User: The target is a ribonuclease P protein component from an Opitutae bacterium.

Target sequence: MKHASPSLKLANQCFPQDSRLRKSYEFLAVRKNGRSLKTNLFWLQLMKDPESDWPAKIGIIASRRFGGAVARNRAKRRMREVFRRNKSLFPAGASMVVLPRRGMLKASFSSLENHFVDAVEKLSS

Starting nanobody sequence: QVQLQESGGGSVQAGGSLTLSCAASGYTENILIMGWFRQAPGKENEGVAAIIVSSGSTTYADSVKGRFTISRDNAKDTVYLRMNSLKPEDTAIYYCASLNLDEEEEGLSSYWGQGTQVTVSS

Predicted complex (target, then binder):
């Protein structure tokens, strides 16, 4: 059984408000193309829309395999902080999906930040 | 691998209601997000609603807020889109989609259904 996915483009503009839940269906456009990287701290997937000039966006999906609600929420807060501090370094039009892994729980913030920025740079080249 | 099957599409008059269903089969334990997209004639594909499996959190496009409700039956790996107060502008092919952890590629994958037509006549 074969079916073709419809042509998919990034939906509506995101304004400067909490839009994390609205962005969740944008993650459904993520494709396997070899633009992912896995470390002990996280799994990262990066997709670029070459037609978009919009600032980079991030979604954080913490699975039950990662930990309980407290651990998942902490991971989300830490990743949002890393993203906020480095937003100007990320490519325009990028949508990033991060899956925290258990190594993140014990990582220092600077180690997490350095690993993340390095991973984005590798996936953007 | 996950397979998605939509059902529940059809024709209704403006102001009517429909409920779409999307049943997932295969390696469904790795599903992270499920949602609905739609494509009207001559328009780009747009997101409609999504639900995050782990938390149950939902999100909606502004154009459908207050009229559409996404829900999920964990026991059946099925999501639903209840569509009330339908307008002619809601006429589109509606696609179910999932975002999955793909253990073979150690990454994320998306899967799409074949689509189901919704037609809202004035």
């Amino acid at each position: 059984m074969k079916h073709a996915s419809p042509s998919l483009k990034l939906a509506n503009q995101c304004f400067p408000q909490d839009s994390r839940l609205r962005k969740s269906y944008e993650f459904l456009a993520v494709r396997k193309n070899g633009r992912s990287l896995k470390t002990n701290l996280f799994w990262l997937q990066l997709m670029k829309d070459p037609e978009s000039d919009w600032p980079a966006k991030i979604g954080i999906i913490a699975s039950r395999r990662f930990g309980g609600a407290v651990a998942r929420n902490r991971a989300k807060r830490r990743m949002r902080e890393v993203f906020r501090r480095n937003k100007s370094l990320f490519p325009a039009g990028a949508s990033m999906v991060v899956l925290p892994r258990r190594g993140m729980l014990k990582a220092s913030f600077s180690s997490l930040e350095n690993h993340f920025v390095d991973a984005v740079e590798k996936l953007s080249s | 691998q996950v397979q998605l099957q939509e059902s529940g599409g059809g024709s209704v008059q403006a102001g009517g209601s429909l409920t779409l269903s999307c049943a997932a089969s295969g390696y469904t334990e790795n599903i992270l997000i499920m949602g609905w997209f739609r494509q009207a004639p001559g328009k780009e594909n747009e997101g409609v609603a999504a639900i995050i499996v782990s938390s149950g959190s939902t999100t909606y496009a502004d154009s459908v807020k207050g009229r559409f409700t996404i829900s999920r039956d964990n026991a059946k790996d099925t999501v639903y889109l209840r569509m009330n107060s339908l307008k002619p502008e809601d006429t589109a092919i509606y696609y179910c989609a999932s975002l999955n952890l793909d253990e073979e590629e150690e990454g994320l994958s998306s899967y799409w259904g074949q689509g189901t037509q919704v037609t809202v006549s004035s």

Expert: All structures and effects on binding described here come from computational prediction, not from laboratory measurement.

User: Numbering the nanobody sequentially along its chain, does the mutant with T59Q in CDR2 and L101S in CDR3 represent an improvement in binding?

Expert: No, a predicted regression. T59Q lengthens a polar side chain, and L101S trades a hydrophobic one for a small hydroxyl. Neither design can be placed reliably on the target, so contacts cannot explain the loss. The starting nanobody remains the template, meaning the best design so far.

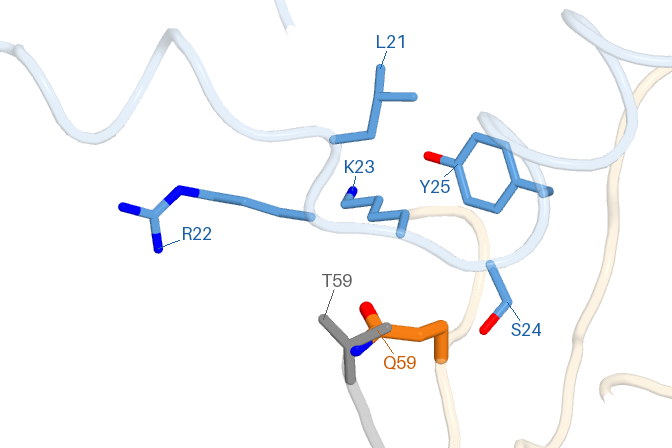
T59Q is shown near target K23, S24 and Y25, with the old side chain gray, the new one orange and target residues blue. Throughout, dashed lines are the polar contacts of just the one model drawn; some don't hold up in repeat predictions, and the text doesn't count them.

User: Would S98D, at the base of CDR3, likely compromise the binder's hold on the target?

Expert: Yes, the predicted hold weakens. Aspartate adds a negative charge, which can be costly without water or a partner nearby, but the binding mode is too uncertain to confirm that here. The mutation is dropped.

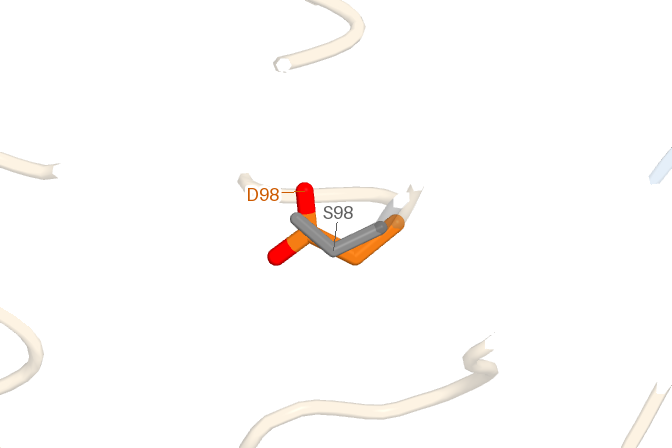
S98D is shown with the old binder laid onto the new pose and no target residue close enough to draw.

User: Can the S110V mutant, changed late in CDR3, out-bind the template?

Expert: No, it falls short in the prediction. Valine replaces a hydroxyl with a branched hydrophobic group, and neither version has dependable contacts to compare. S110 stays.

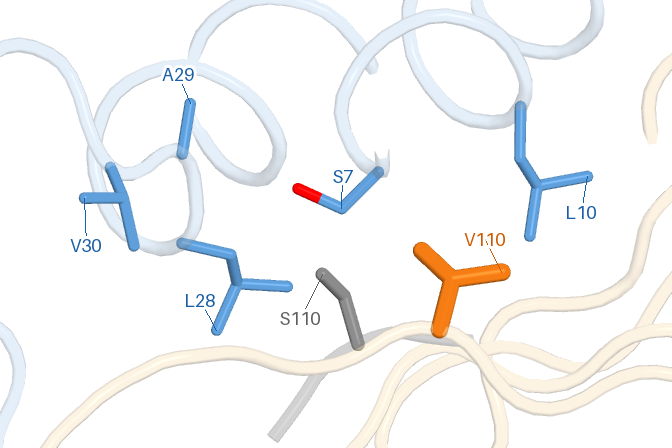
S110V is shown with target S7, L10, L28, A29 and V30.

User: In what direction, if any, would A50I in CDR2 move binding?

Expert: Downward, as modelled. Isoleucine needs much more room than alanine, so crowding is conceivable, though with no settled pose that is a guess. The template is unchanged.

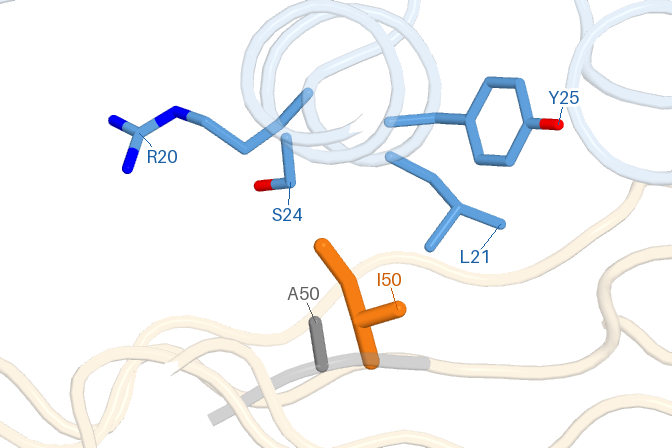
A50I is shown with target R20, L21, S24 and Y25.

User: Does I33V in CDR1 improve binding?

Expert: No, computed binding declines. Valine keeps the branching and hydrophobic character of isoleucine but is a carbon shorter. The complex remains unresolved, so no particular lost contact can be blamed. I33 is retained.

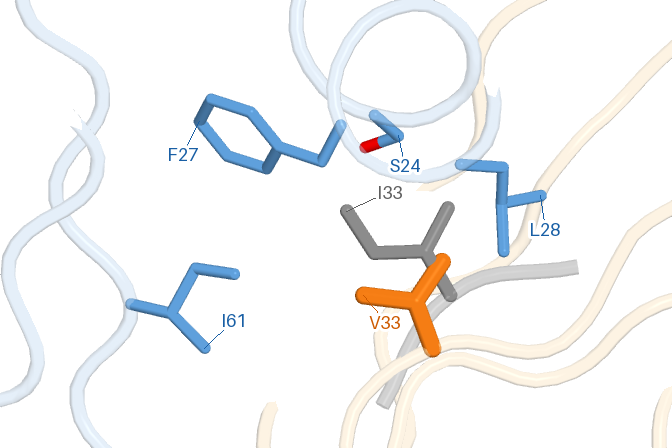
I33V is shown with target S24, F27, L28 and I61.

User: Would S54N in CDR2, together with E103Q in CDR3, likely compromise the hold?

Expert: Unlikely; the predicted hold stays about the same. Both positions now carry amides, and the binder loses a negative charge at 103. The nanobody still finds no clear seat on the target, and neither mutation is kept.

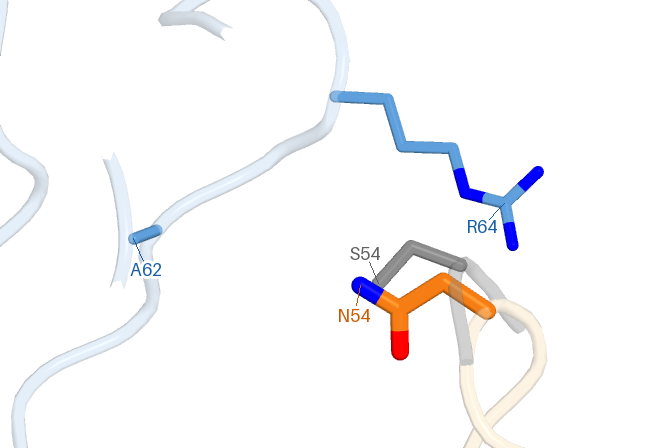
S54N is shown with target A62 and R64.

User: Can the S110A mutant in CDR3 out-bind the template?

Expert: No, it is expected to fall short, again without a trustworthy pose. Alanine and valine differ in size but both lack serine's hydroxyl, so their shared decline may reflect a preference for polarity here. The template keeps its serine.

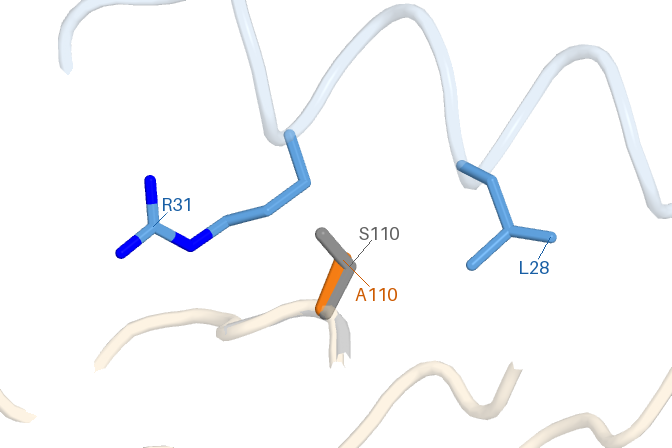
S110A is shown with target L28 and R31, the old binder laid onto the new pose.

User: Which way, if any, would L99R in CDR3 move binding?

Expert: Downward, by the prediction. It puts a positive charge in place of a hydrophobic side chain, against a target already rich in arginine and lysine. Repulsion is plausible, but there are no reliable contacts to support it. The binder's L99 stays.

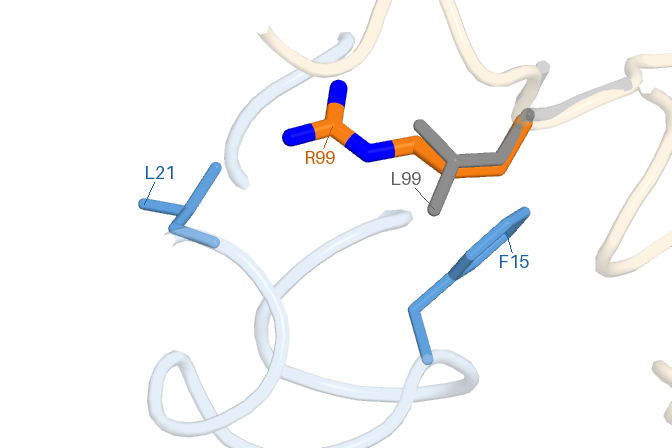
L99R is shown with target F15 and L21, the old binder laid onto the new pose.

User: Does the mutant with S57R in CDR2 and S110G in CDR3 represent an improvement?

Expert: No, modelled binding is worse. One mutation adds a long cation, while the other removes a side chain and loosens the backbone. Their effects cannot be separated, and the placement is still uncertain. Both are discarded.

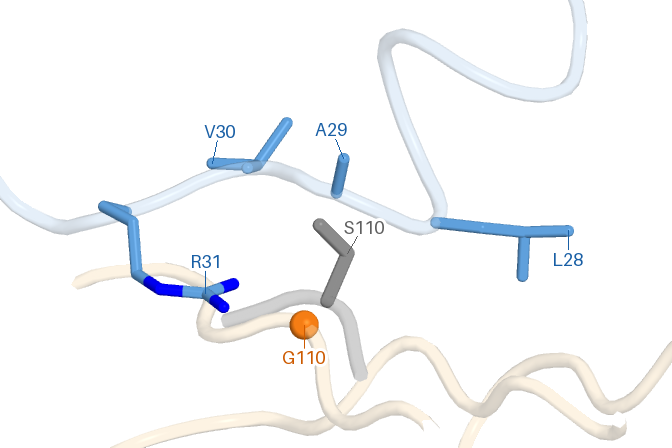
S110G is shown with target L28, A29, V30 and R31.

User: Would T59D in CDR2, with S110N in CDR3, likely compromise the hold?

Expert: Unlikely; the computed hold is roughly unchanged. Unlike the template, though, this mutant has a definable interface. The binder's D59 rests against target K23 and S24, hydrogen bonding to both the backbone and side chain of S24. Its N110 hydrogen bonds to the backbone of target L28 and V30.

Short polar side chains suit such partners, yet these contacts bring no overall advantage, and the starting design remains the template.

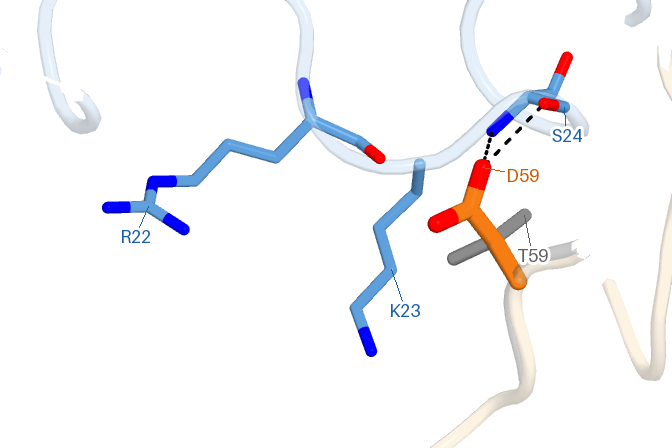
T59D is shown with target R22, K23 and S24, the old binder laid onto the new pose.

User: Can the L32R mutant in CDR1 out-bind the template?

Expert: Yes, it can, by a large predicted margin. The leucine had no dependable placement, and the arginine only grazes target I61, far too little to explain the gain. Charge attraction is an unlikely cause on such a basic target. The effect may be indirect, with arginine favoring a loop arrangement that lets the rest of the binder dock. L32R is carried into the new template.

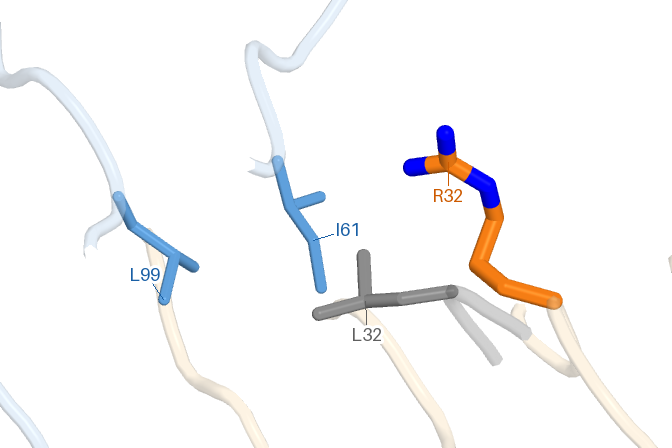
L32R is shown with target I61 and L99.

User: In what direction, if any, would L108T and S110H, both in CDR3, move binding?

Expert: Sharply downward, in the prediction. In the template, the binder's L108 nestles against target R31, W43, I61 and L99, and its backbone hydrogen bonds to R31. The binder's S110 also lies against R31. With both mutated, the complex no longer has a well-defined pose.

Threonine is probably too short and polar to fill that largely hydrophobic patch, and histidine may crowd target R31. Either could be responsible, and neither is kept.

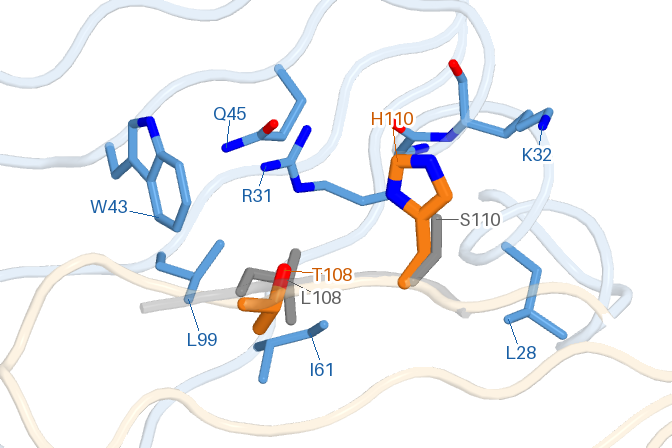
L108T and S110H are shown with target R31, W43, I61 and L99, the mutant laid onto the earlier design's pose.

User: Does G35M at the end of CDR1, with E105Y in CDR3, improve binding?

Expert: No, it is a large predicted regression. The binder's G35 only brushes target L28, and E105 only brushes target K38, yet the mutant loses its reliable placement altogether. A faint contact need not mean spare room: methionine may overfill the space that glycine leaves. Tyrosine also adds bulk and removes a negative charge, so the cause is unresolved. The L32R template stands.

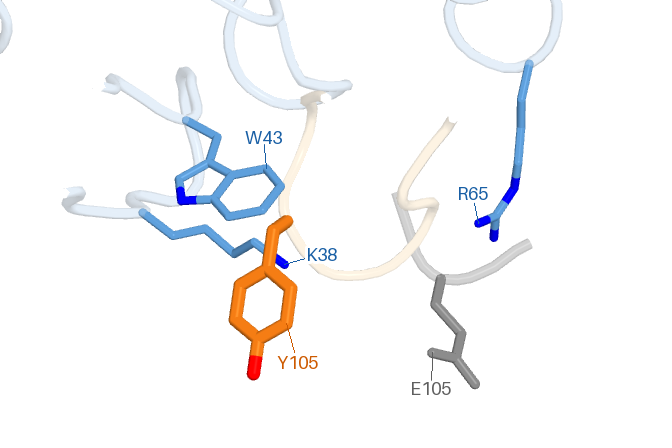
E105Y is shown with target K38, W43 and R65, the mutant laid onto the earlier design's pose.

User: Would E103L and S109D, both in CDR3, likely compromise the hold?

Expert: Unlikely; the modelled hold stays about level. The binder's E103 hydrogen bonds to the backbone of target R64 and R65, and its own backbone bonds to R65. Leucine has no polar side chain to offer and makes no lasting target contact. Meanwhile, where S109 barely reaches target R31, D109 forms a salt bridge with it.

Elsewhere, the binder's E105 comes to rest on target R65, while L108 stops packing against target R31. The gains and losses seem to cancel, and the template is unchanged.

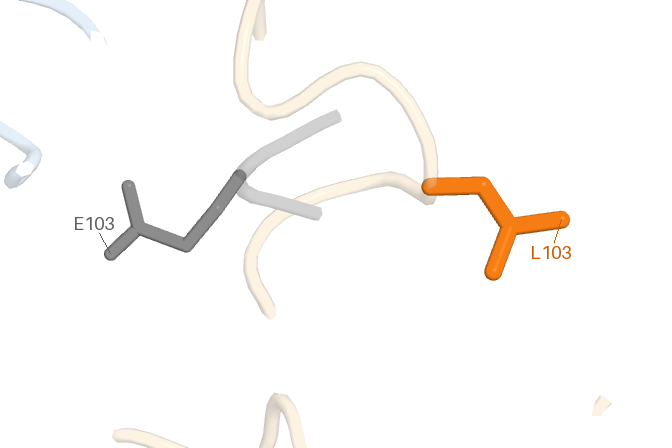
E103L is shown with the old binder laid onto the new pose and no target residue close enough to draw.

User: Can the mutant with S98T and G107F in CDR3 out-bind the template?

Expert: Yes, it is predicted to bind better. The binder's T98 skims target L28 just as serine does. The visible change is at 107, where glycine hardly meets target W43 but phenylalanine packs against it. The binder's L101 and E106 also gain packing on target L99, while L108 gives up its packing on target R31.

An aromatic ring is a natural partner for tryptophan, making G107F the likelier contributor, though no mutant isolates it. Both mutations join L32R in the template.

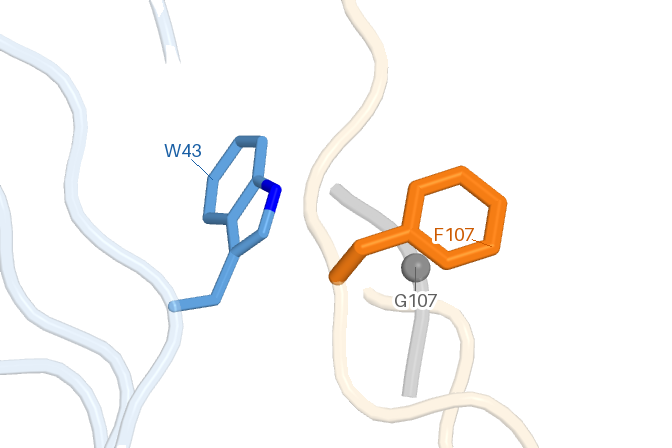
G107F is shown with target W43.

User: Which way, if any, would A50G in CDR2 and E105Q in CDR3 move binding?

Expert: Upward, as computed. The binder's A50 packs against target S24 and Y25, whereas G50 hydrogen bonds to S24 through its backbone. E105 lightly touches target K38 and R101, whereas Q105 makes a backbone hydrogen bond to K38. The binder's framework residue A61 gains a backbone bond to target Y25, and E106 loses its packing on target L99.

Removing the methyl at 50 may let the backbone approach more closely, which would fit the earlier decline with A50I. The credit still belongs to the pair, and both are kept.

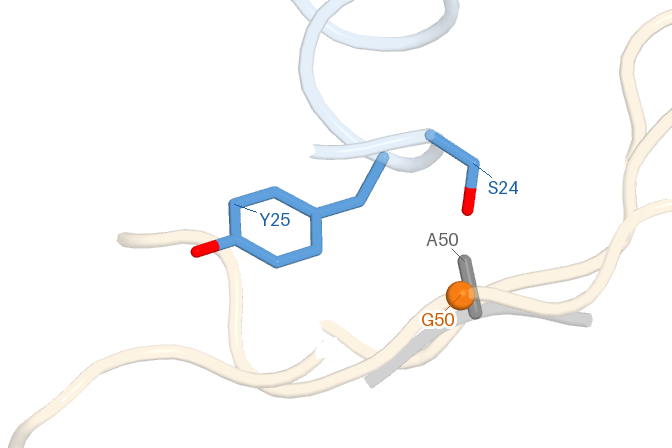
A50G is shown with target S24 and Y25.

User: Which design is best overall, and what does this target want from a binder?

Expert: The best carries L32R, A50G, S98T, E105Q and G107F. It has a confidently modelled interface and far better predicted binding than the start.

Its sequence is: QVQLQESGGGSVQAGGSLTLSCAASGYTENIRIMGWFRQAPGKENEGVAGIIVSSGSTTYADSVKGRFTISRDNAKDTVYLRMNSLKPEDTAIYYCATLNLDEEQEFLSSYWGQGTQVTVSS

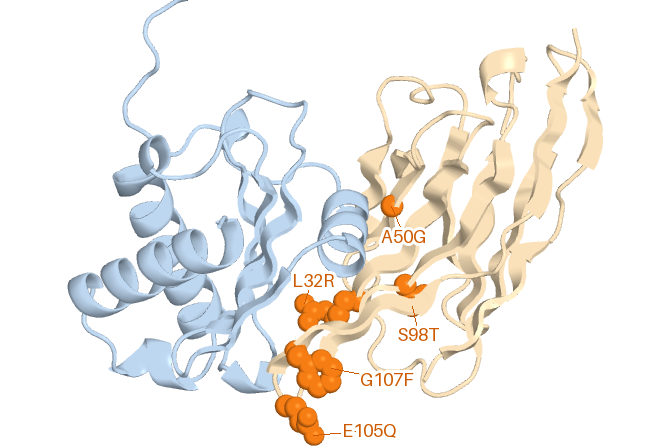
The whole final complex is shown with the target pale blue, the binder pale orange and the side chains that differ from the start as orange spheres.

The predictions favor hydrophobic cover for the target helix around L28, supplied by the binder's I33, F37, A97, L99 and W112. On the target's strands, they favor aromatic and large aliphatic side chains: the binder's F107 and L108 meet W43, L108 also meets I61, and L101 meets target L99.

Around target K23, S24 and Y25, they favor a close polar fit, with hydrogen bonds from the binder's T59 hydroxyl and the backbone of G50, Y60 and A61. Acidic residues suit the basic rim, where the binder's D62, E103 and E106 pair with target K23, R64 and R101, respectively. The backbones of binder E104, Q105 and L108 bond to target R65, K38 and R31.

The predictions also favor keeping the binder's R32, despite its slight contact, and a small polar residue at 110. They argue against bulk at binder position 50, aspartate at 98, arginine at 99 and shortening I33. Bulk at 35 or 105 and a small polar residue at 108 are also best avoided, although that evidence comes only from paired mutations.